# Mutating a minibinder against SecB

The target is the protein-export protein SecB from a gammaproteobacterium.

Target sequence: MAEEQKENGGNGEAAGNGAGGGQRFALELIYVKDLSFEVPNAPEVYSEKHAETQVNMNLQNAHKLVADDSYEVSLSISLHATLGERTMFMVELEQAGLFRISGFPDNTMRQLISATCPATLFPYARESVSSTIARGGFPAILLQPINFDALFSQAEAERGRADA

Starting binder: RRRRVRLRVVDPAGVEVEVEAPLDVDRIRNYLVIGDTVFGAFLDDDGEWRVVVQREEPLSPEEFRALVERFVEQSERLQ

In silico complex, binder last:
Amino acid sequence: MAEEQKENGGNGEAAGNGAGGGQRFALELIYVKDLSFEVPNAPEVYSEKHAETQVNMNLQNAHKLVADDSYEVSLSISLHATLGERTMFMVELEQAGLFRISGFPDNTMRQLISATCPATLFPYARESVSSTIARGGFPAILLQPINFDALFSQAEAERGRADA
Amino acid sequence: RRRRVRLRVVDPAGVEVEVEAPLDVDRIRNYLVIGDTVFGAFLDDDGEWRVVVQREEPLSPEEFRALVERFVEQSERLQ
Repeated sequence: MAEEQKENGGNGEAAGNGAGGGQRFALELIYVKDLSFEVPNAPEVYSEKHAETQVNMNLQNAHKLVADDSYEVSLSISLHATLGERTMFMVELEQAGLFRISGFPDNTMRQLISATCPATLFPYARESVSSTIARGGFPAILLQPINFDALFSQAEAERGRADA
Repeated sequence: RRRRVRLRVVDPAGVEVEVEAPLDVDRIRNYLVIGDTVFGAFLDDDGEWRVVVQREEPLSPEEFRALVERFVEQSERLQ
């Protein structure tokens, strides 16, 4: 007598995962969409001592679905370097990547787009900013790391506390 | 597109300060870096903008309020 198998798994399941089953996360392309560098007070600014230069940076994360499961995620950087009231230089950069993202629950999708993708792009953006500044004849600037995962975790904790 | 929005800025200790400042409302996140401090703006479940603050060293409430004023000033300059 052969034993029978009445497992529910047989109906919805195939052994193995053939065609890239449930979950995908991949970087397909990485590119600079926009880069500008300005020295509005040249040439006089090059005579200044640079040790006390103040750097302020604004970053913005954006995304859009551009095809099935294909997202363009961008990190826009606006950096202003000043000494007192004088502008030393300004850099603007839009660093983008084309990511394939599918098969994740909503909370994981938010983490990937808001933390993982910007964290992937930021090293490339940092290098572009730094090299552009150096091309301008200014000393190298060490951009501080940004912990996008920690910022995302803080934001999620605050999102859950929103009471009107 | 940058618009003036009402923001609730929260430090790690839970102190909150409410301000208005321009933000790019078309972005899912806005970050402003001032020295060693990162301000991260996001839209909560109720559609209100909140700002979390990341830095290595804690601040007194007075220091935090002063830092938030600098955040607003710098946000105004990024137009």

Every structure and outcome here is a computed prediction, not a laboratory measurement.

## Phe42 to Tyr

Swapping in Tyr for the binder's Phe42 is predicted to weaken binding. Phe42, on the fourth strand, rests against the target's Ala155, Glu158 and Arg159. Tyr cannot be placed with confidence, so any clash from its added hydroxyl is conjecture. The starting binder remains the template, the best design so far.

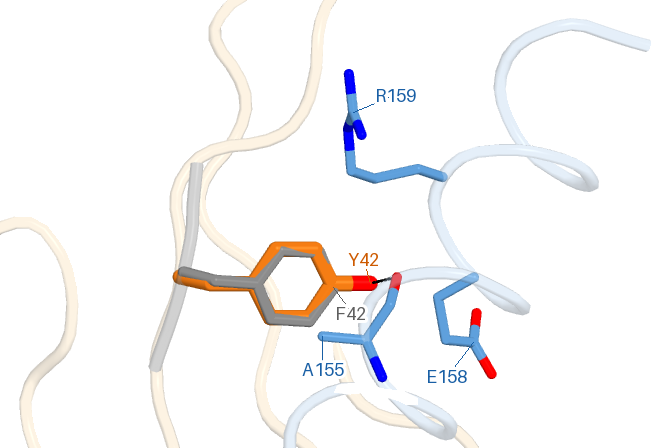
Phe42 to Tyr beside target Ala155, Glu158 and Arg159, with the old side chain gray, the new one orange and target residues blue. Dashes in these pictures mark polar contacts in a single prediction; the discussion ignores those that don't recur across predictions.

## Leu32 to Tyr

The Leu32 to Tyr variant shows improved predicted binding. Both side chains lie against target Asn58 from the binder's third strand. The benefit may be indirect: on the binder's helix, Gln74 gains hydrogen bonds to target Asn58 and the Met57 backbone, and Leu78 reaches target His80. Tyr32 joins the template.

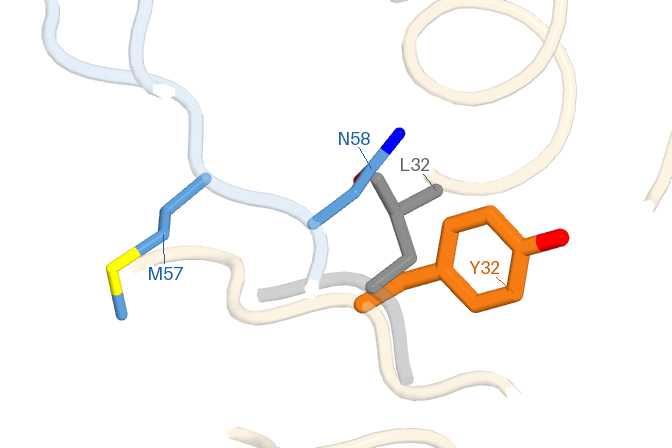
Leu32 to Tyr beside target Met57 and Asn58.

## Ile28 to Asp and Asp46 to Arg

With Ile28 to Asp and Asp46 to Arg, the mutant looks like a large improvement in the prediction. On the third strand, Asp28 keeps Ile's backbone pairing with target Asn61 and adds hydrogen bonds to His63 and its backbone, plausibly suiting this polar patch. Arg46, in a loop, only grazes target Ala162 and Asp163. Neither mutation is tested alone, and both enter the template.

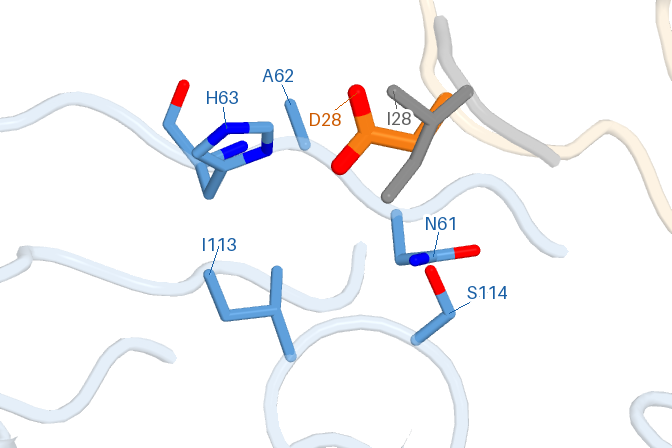
Ile28 to Asp beside target Asn61, Ala62, His63 and Ser114.

## Phe42 to Trp

Putting Trp in place of Phe42 should, by the prediction, leave a weaker binder. The larger ring keeps target Ala155 but loses Glu158 and Arg159. Salt bridges from binder Glu16 to target Arg161 and binder Arg50 to target Glu158 also vanish, suggesting that the bulk unsettles the neighborhood. Phe42 stays.

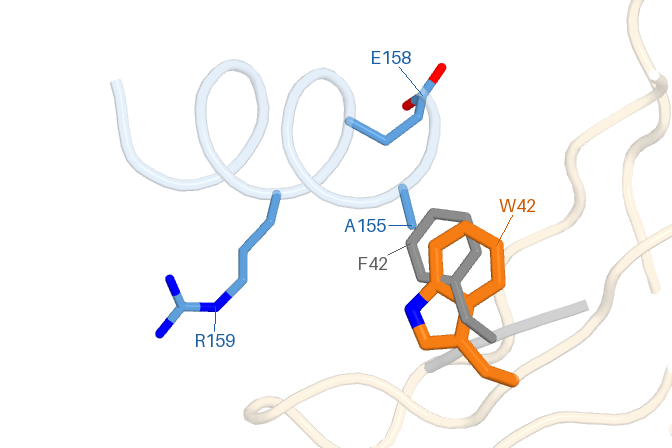
Phe42 to Trp beside target Ala155, Glu158 and Arg159.

## Asp44 to Glu and Arg77 to Leu

The variant with Asp44 to Glu and Arg77 to Leu shows sharply reduced predicted binding. Asp44, on the fourth strand, leans on target Arg159, whereas Glu finds no stable partner. Helix position 77 hardly reaches the target with either residue. Binder Val53 also loses its backbone hydrogen bond to target Gln154. The template is unchanged.

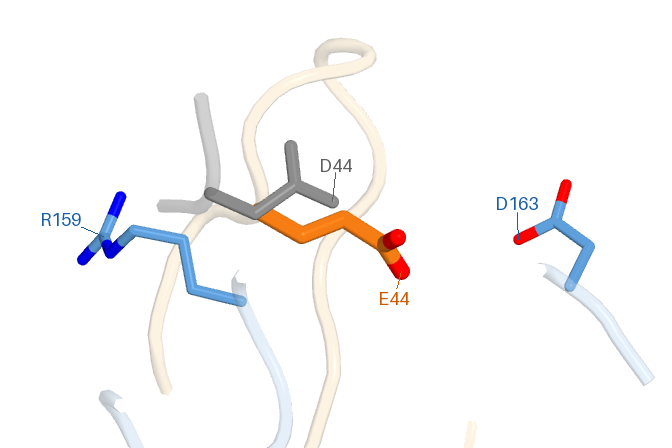
Asp44 to Glu beside target Arg159 and Asp163.

## Asp28 to Glu and Arg29 to Thr

The Asp28 to Glu, Arg29 to Thr mutant looks like a big step backward in the model. Glu28 still hydrogen-bonds to target His63. Thr29 hydrogen-bonds to target Asn61 but loses Arg's packing and backbone-to-backbone pairing there. A disturbed strand junction may be responsible, although either mutation could contribute. Neither is kept.

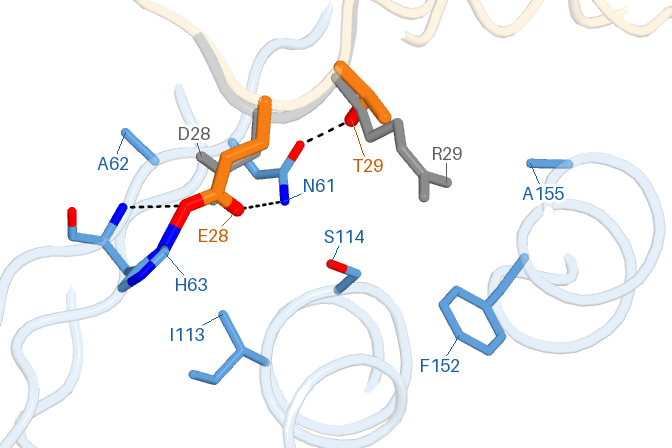
Asp28 to Glu and Arg29 to Thr near target Asn61, Ala62 and His63.

## Tyr32 to Glu and Asp44 to Trp

Changing Tyr32 to Glu and Asp44 to Trp is expected to weaken binding. Glu32 only skims target Met57 and Asn58, and binder Gln74 loses its hydrogen bond to Asn58. Trp44 keeps target Arg159 and adds Ala162, so lost packing at position 32 is a plausible but unproven cause. The template stands.

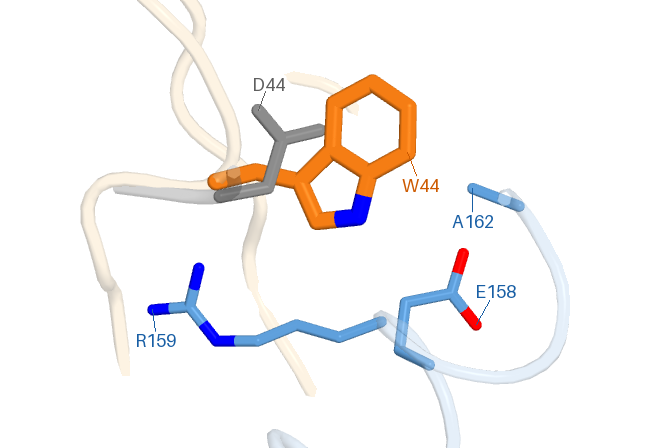
Asp44 to Trp beside target Glu158, Arg159 and Ala162.

## Arg8 to Lys and Glu16 to Gly

The Arg8 to Lys, Glu16 to Gly variant shows essentially unchanged predicted binding. On the first two strands, Arg8 forms a salt bridge with target Asp163 and Glu16 with target Arg161. Neither replacement holds a steady contact. These bridges may be worth little, as is common for charge pairs exposed to water. The template keeps Arg8 and Glu16.

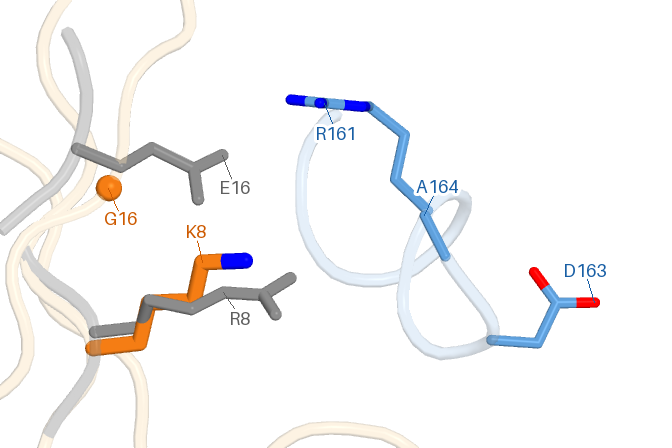
Arg8 to Lys and Glu16 to Gly near target Arg161 and Asp163.

## Asp44 to Glu

On its own, Asp44 to Glu looks like a step backward in the prediction. The charge is the same, but the longer side chain leaves target Arg159 and merely brushes Glu158 and Ala162. The drop is smaller than when Arg77 to Leu accompanies it, suggesting that mutation carries its own cost. Asp44 is retained.

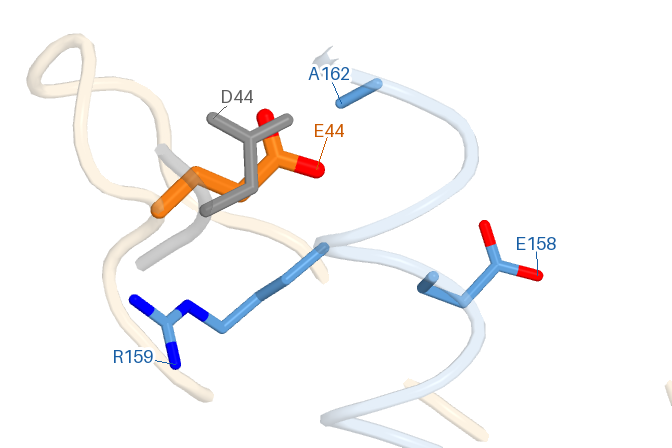
Asp44 to Glu beside target Glu158, Arg159 and Ala162.

## Arg29 to Asn and Gln54 to Val

Swapping Arg29 to Asn and Gln54 to Val is predicted to leave an about equally good binder. Asn29 preserves backbone pairing with target Asn61 and trades packing for extra hydrogen bonding. On the fifth strand, Val54 keeps target Leu151 and gains Ala150, but cannot make Gln's hydrogen bond to target Gln154. Gains and losses may cancel, and neither mutation is adopted.

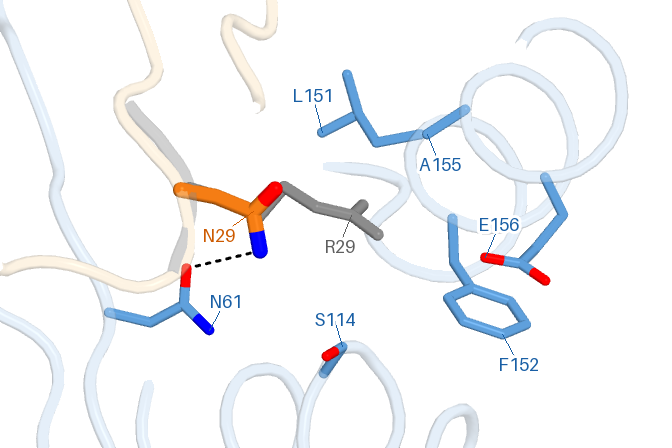
Arg29 to Asn near target Asn61, Ser114 and Phe152.

## Val33 to Pro and Asp44 to Asn

The Val33 to Pro, Asp44 to Asn variant shows improved predicted binding. Pro33, on the third strand, lacks a backbone NH and gives up Val's pairing with target Met57, but nestles against both Met57 and Leu59. Asn44 stays on target Arg159, and removing its charge may ease repulsion near Glu158. The credit cannot be divided, and both mutations join the template.

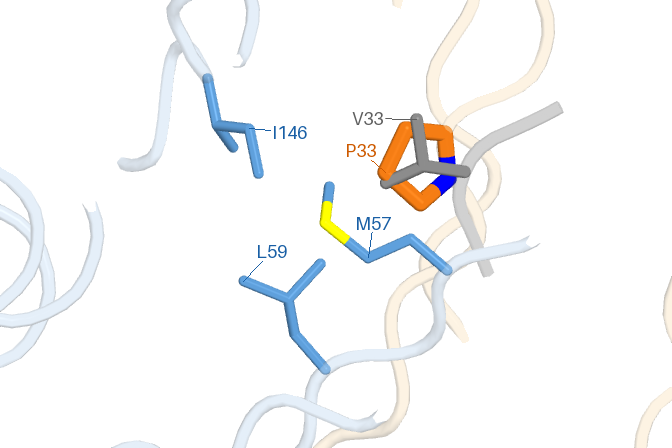
Val33 to Pro beside target Met57, Leu59 and Ile146.

## Phe42 to Leu

In the model, the Phe42 to Leu mutant looks like a major setback. Leu retains target Ala155 but loses Glu158, and even binder Asp28 loses its backbone pairing with target Asn61. With Tyr and Trp also faring worse, the site seems to prefer Phe's particular size and shape. Phe42 remains.

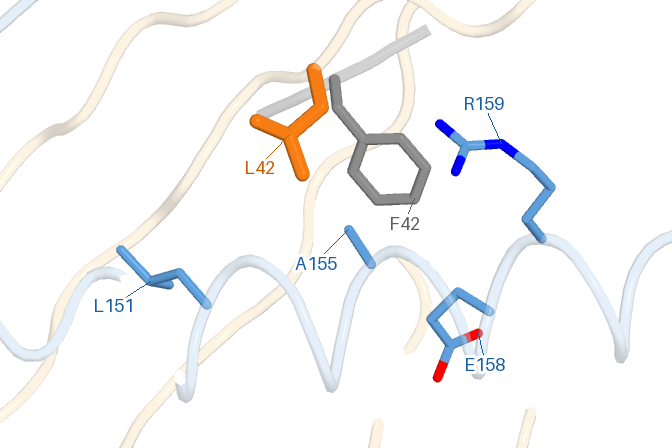
Phe42 to Leu beside target Leu151, Ala155, Glu158 and Arg159.

## Val38 to Ile and Asn44 to Asp

Introducing Val38 to Ile and Asn44 to Asp is expected to give a weaker binder. On the fourth strand, Ile38 keeps target Leu151 and adds Ile146, while Asp44 still meets target Arg159. Binder Asp45 and Arg46 lose their packing against target Gly160 and Ala162, respectively. These contacts do not clearly explain the decline, and the template holds.

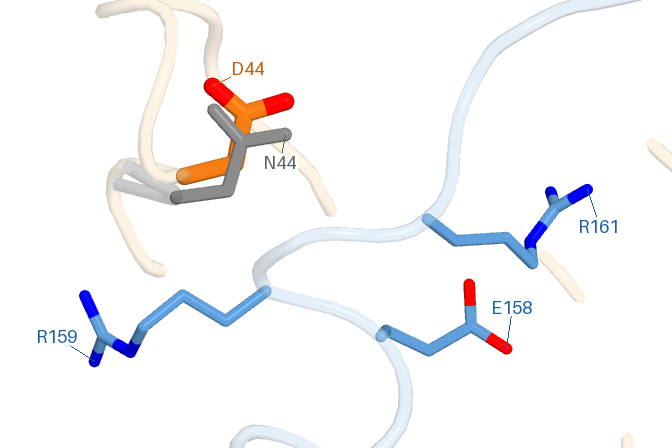
Asn44 to Asp beside target Glu158, Arg159 and Arg161.

## Arg8 to Asn and Asn44 to Glu

The Arg8 to Asn, Asn44 to Glu variant shows greatly reduced predicted binding. Asn8 loses the salt bridge to target Asp163, Glu44 drifts off target Arg159, and binder Asp45 loses its backbone pairing with Arg159. Glu44 is a reasonable suspect, since it also hurts alone and Arg8's bridge seems dispensable in an earlier design. Both mutations are dropped.

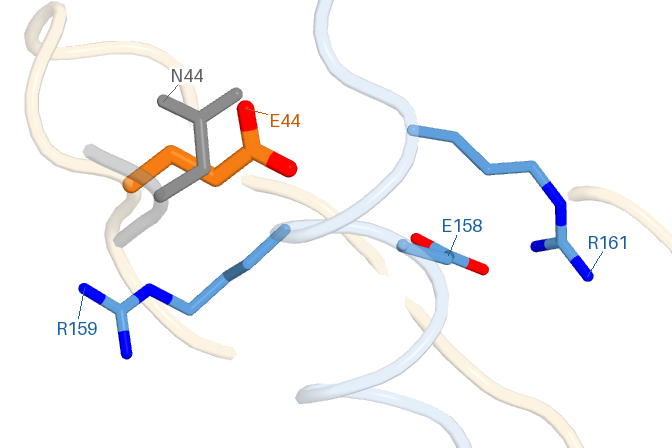
Asn44 to Glu beside target Glu158, Arg159 and Arg161.

## Val10 to Ile and Arg29 to Val

The Val10 to Ile, Arg29 to Val mutant looks like a step down in predicted affinity. On the first strand, Ile10 only grazes target Glu158, where Val sits snugly. Val29 keeps its backbone bonds to target Asn61 but loses the packing. Either change could matter, and the template is unchanged.

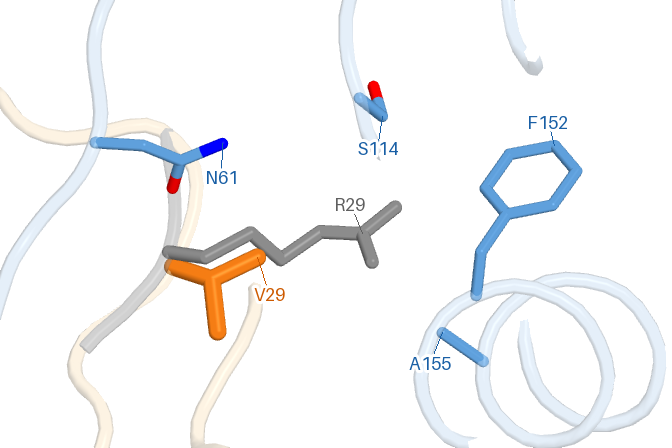
Arg29 to Val near target Asn61, Ser114 and Phe152.

## The final design

The best design carries Ile28 to Asp, Leu32 to Tyr, Val33 to Pro, Asp44 to Asn and Asp46 to Arg. It is predicted to bind far better than the starting binder, and its interface is modelled with confidence.

Final sequence: RRRRVRLRVVDPAGVEVEVEAPLDVDRDRNYYPIGDTVFGAFLNDRGEWRVVVQREEPLSPEEFRALVERFVEQSERLQ

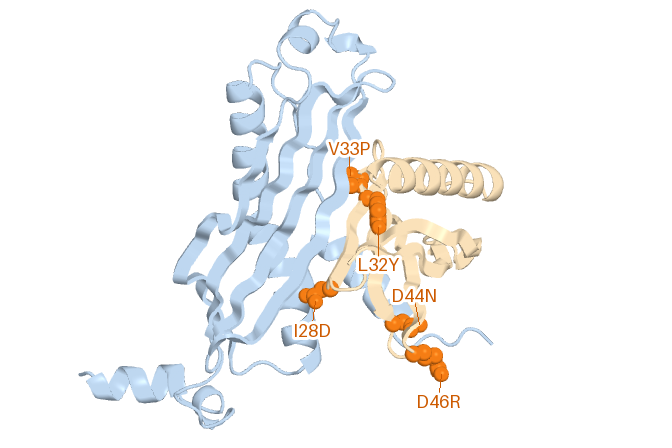
The final complex, with the target pale blue, the binder pale orange and side chains that differ from the start as orange spheres.

## What SecB wants from a binder

The predictions favor a binder strand running along target Met57 to His63, with backbone pairing at binder positions 28, 29 and 31. They favor Tyr32 against target Asn58 and, as parts of paired mutations, a short polar Asp28 at target His63 and a compact Pro33 against target Met57 and Leu59.

Against the target's helix, binder Tyr31 and Val38 provide hydrophobic cover for Leu151, and Phe42 is preferred over Ala155 and Glu158. Position 44 appears to suit a short side chain beside target Arg159, with Asn in the best design. The salt bridges from binder Arg8 and Glu16 seem less important.

The predictions argue against Tyr, Trp or Leu at binder position 42 and Glu at 44. More tentatively, since each comes with another mutation, they disfavor Glu at 28 or 32 and the β-branched Thr or Val at 29.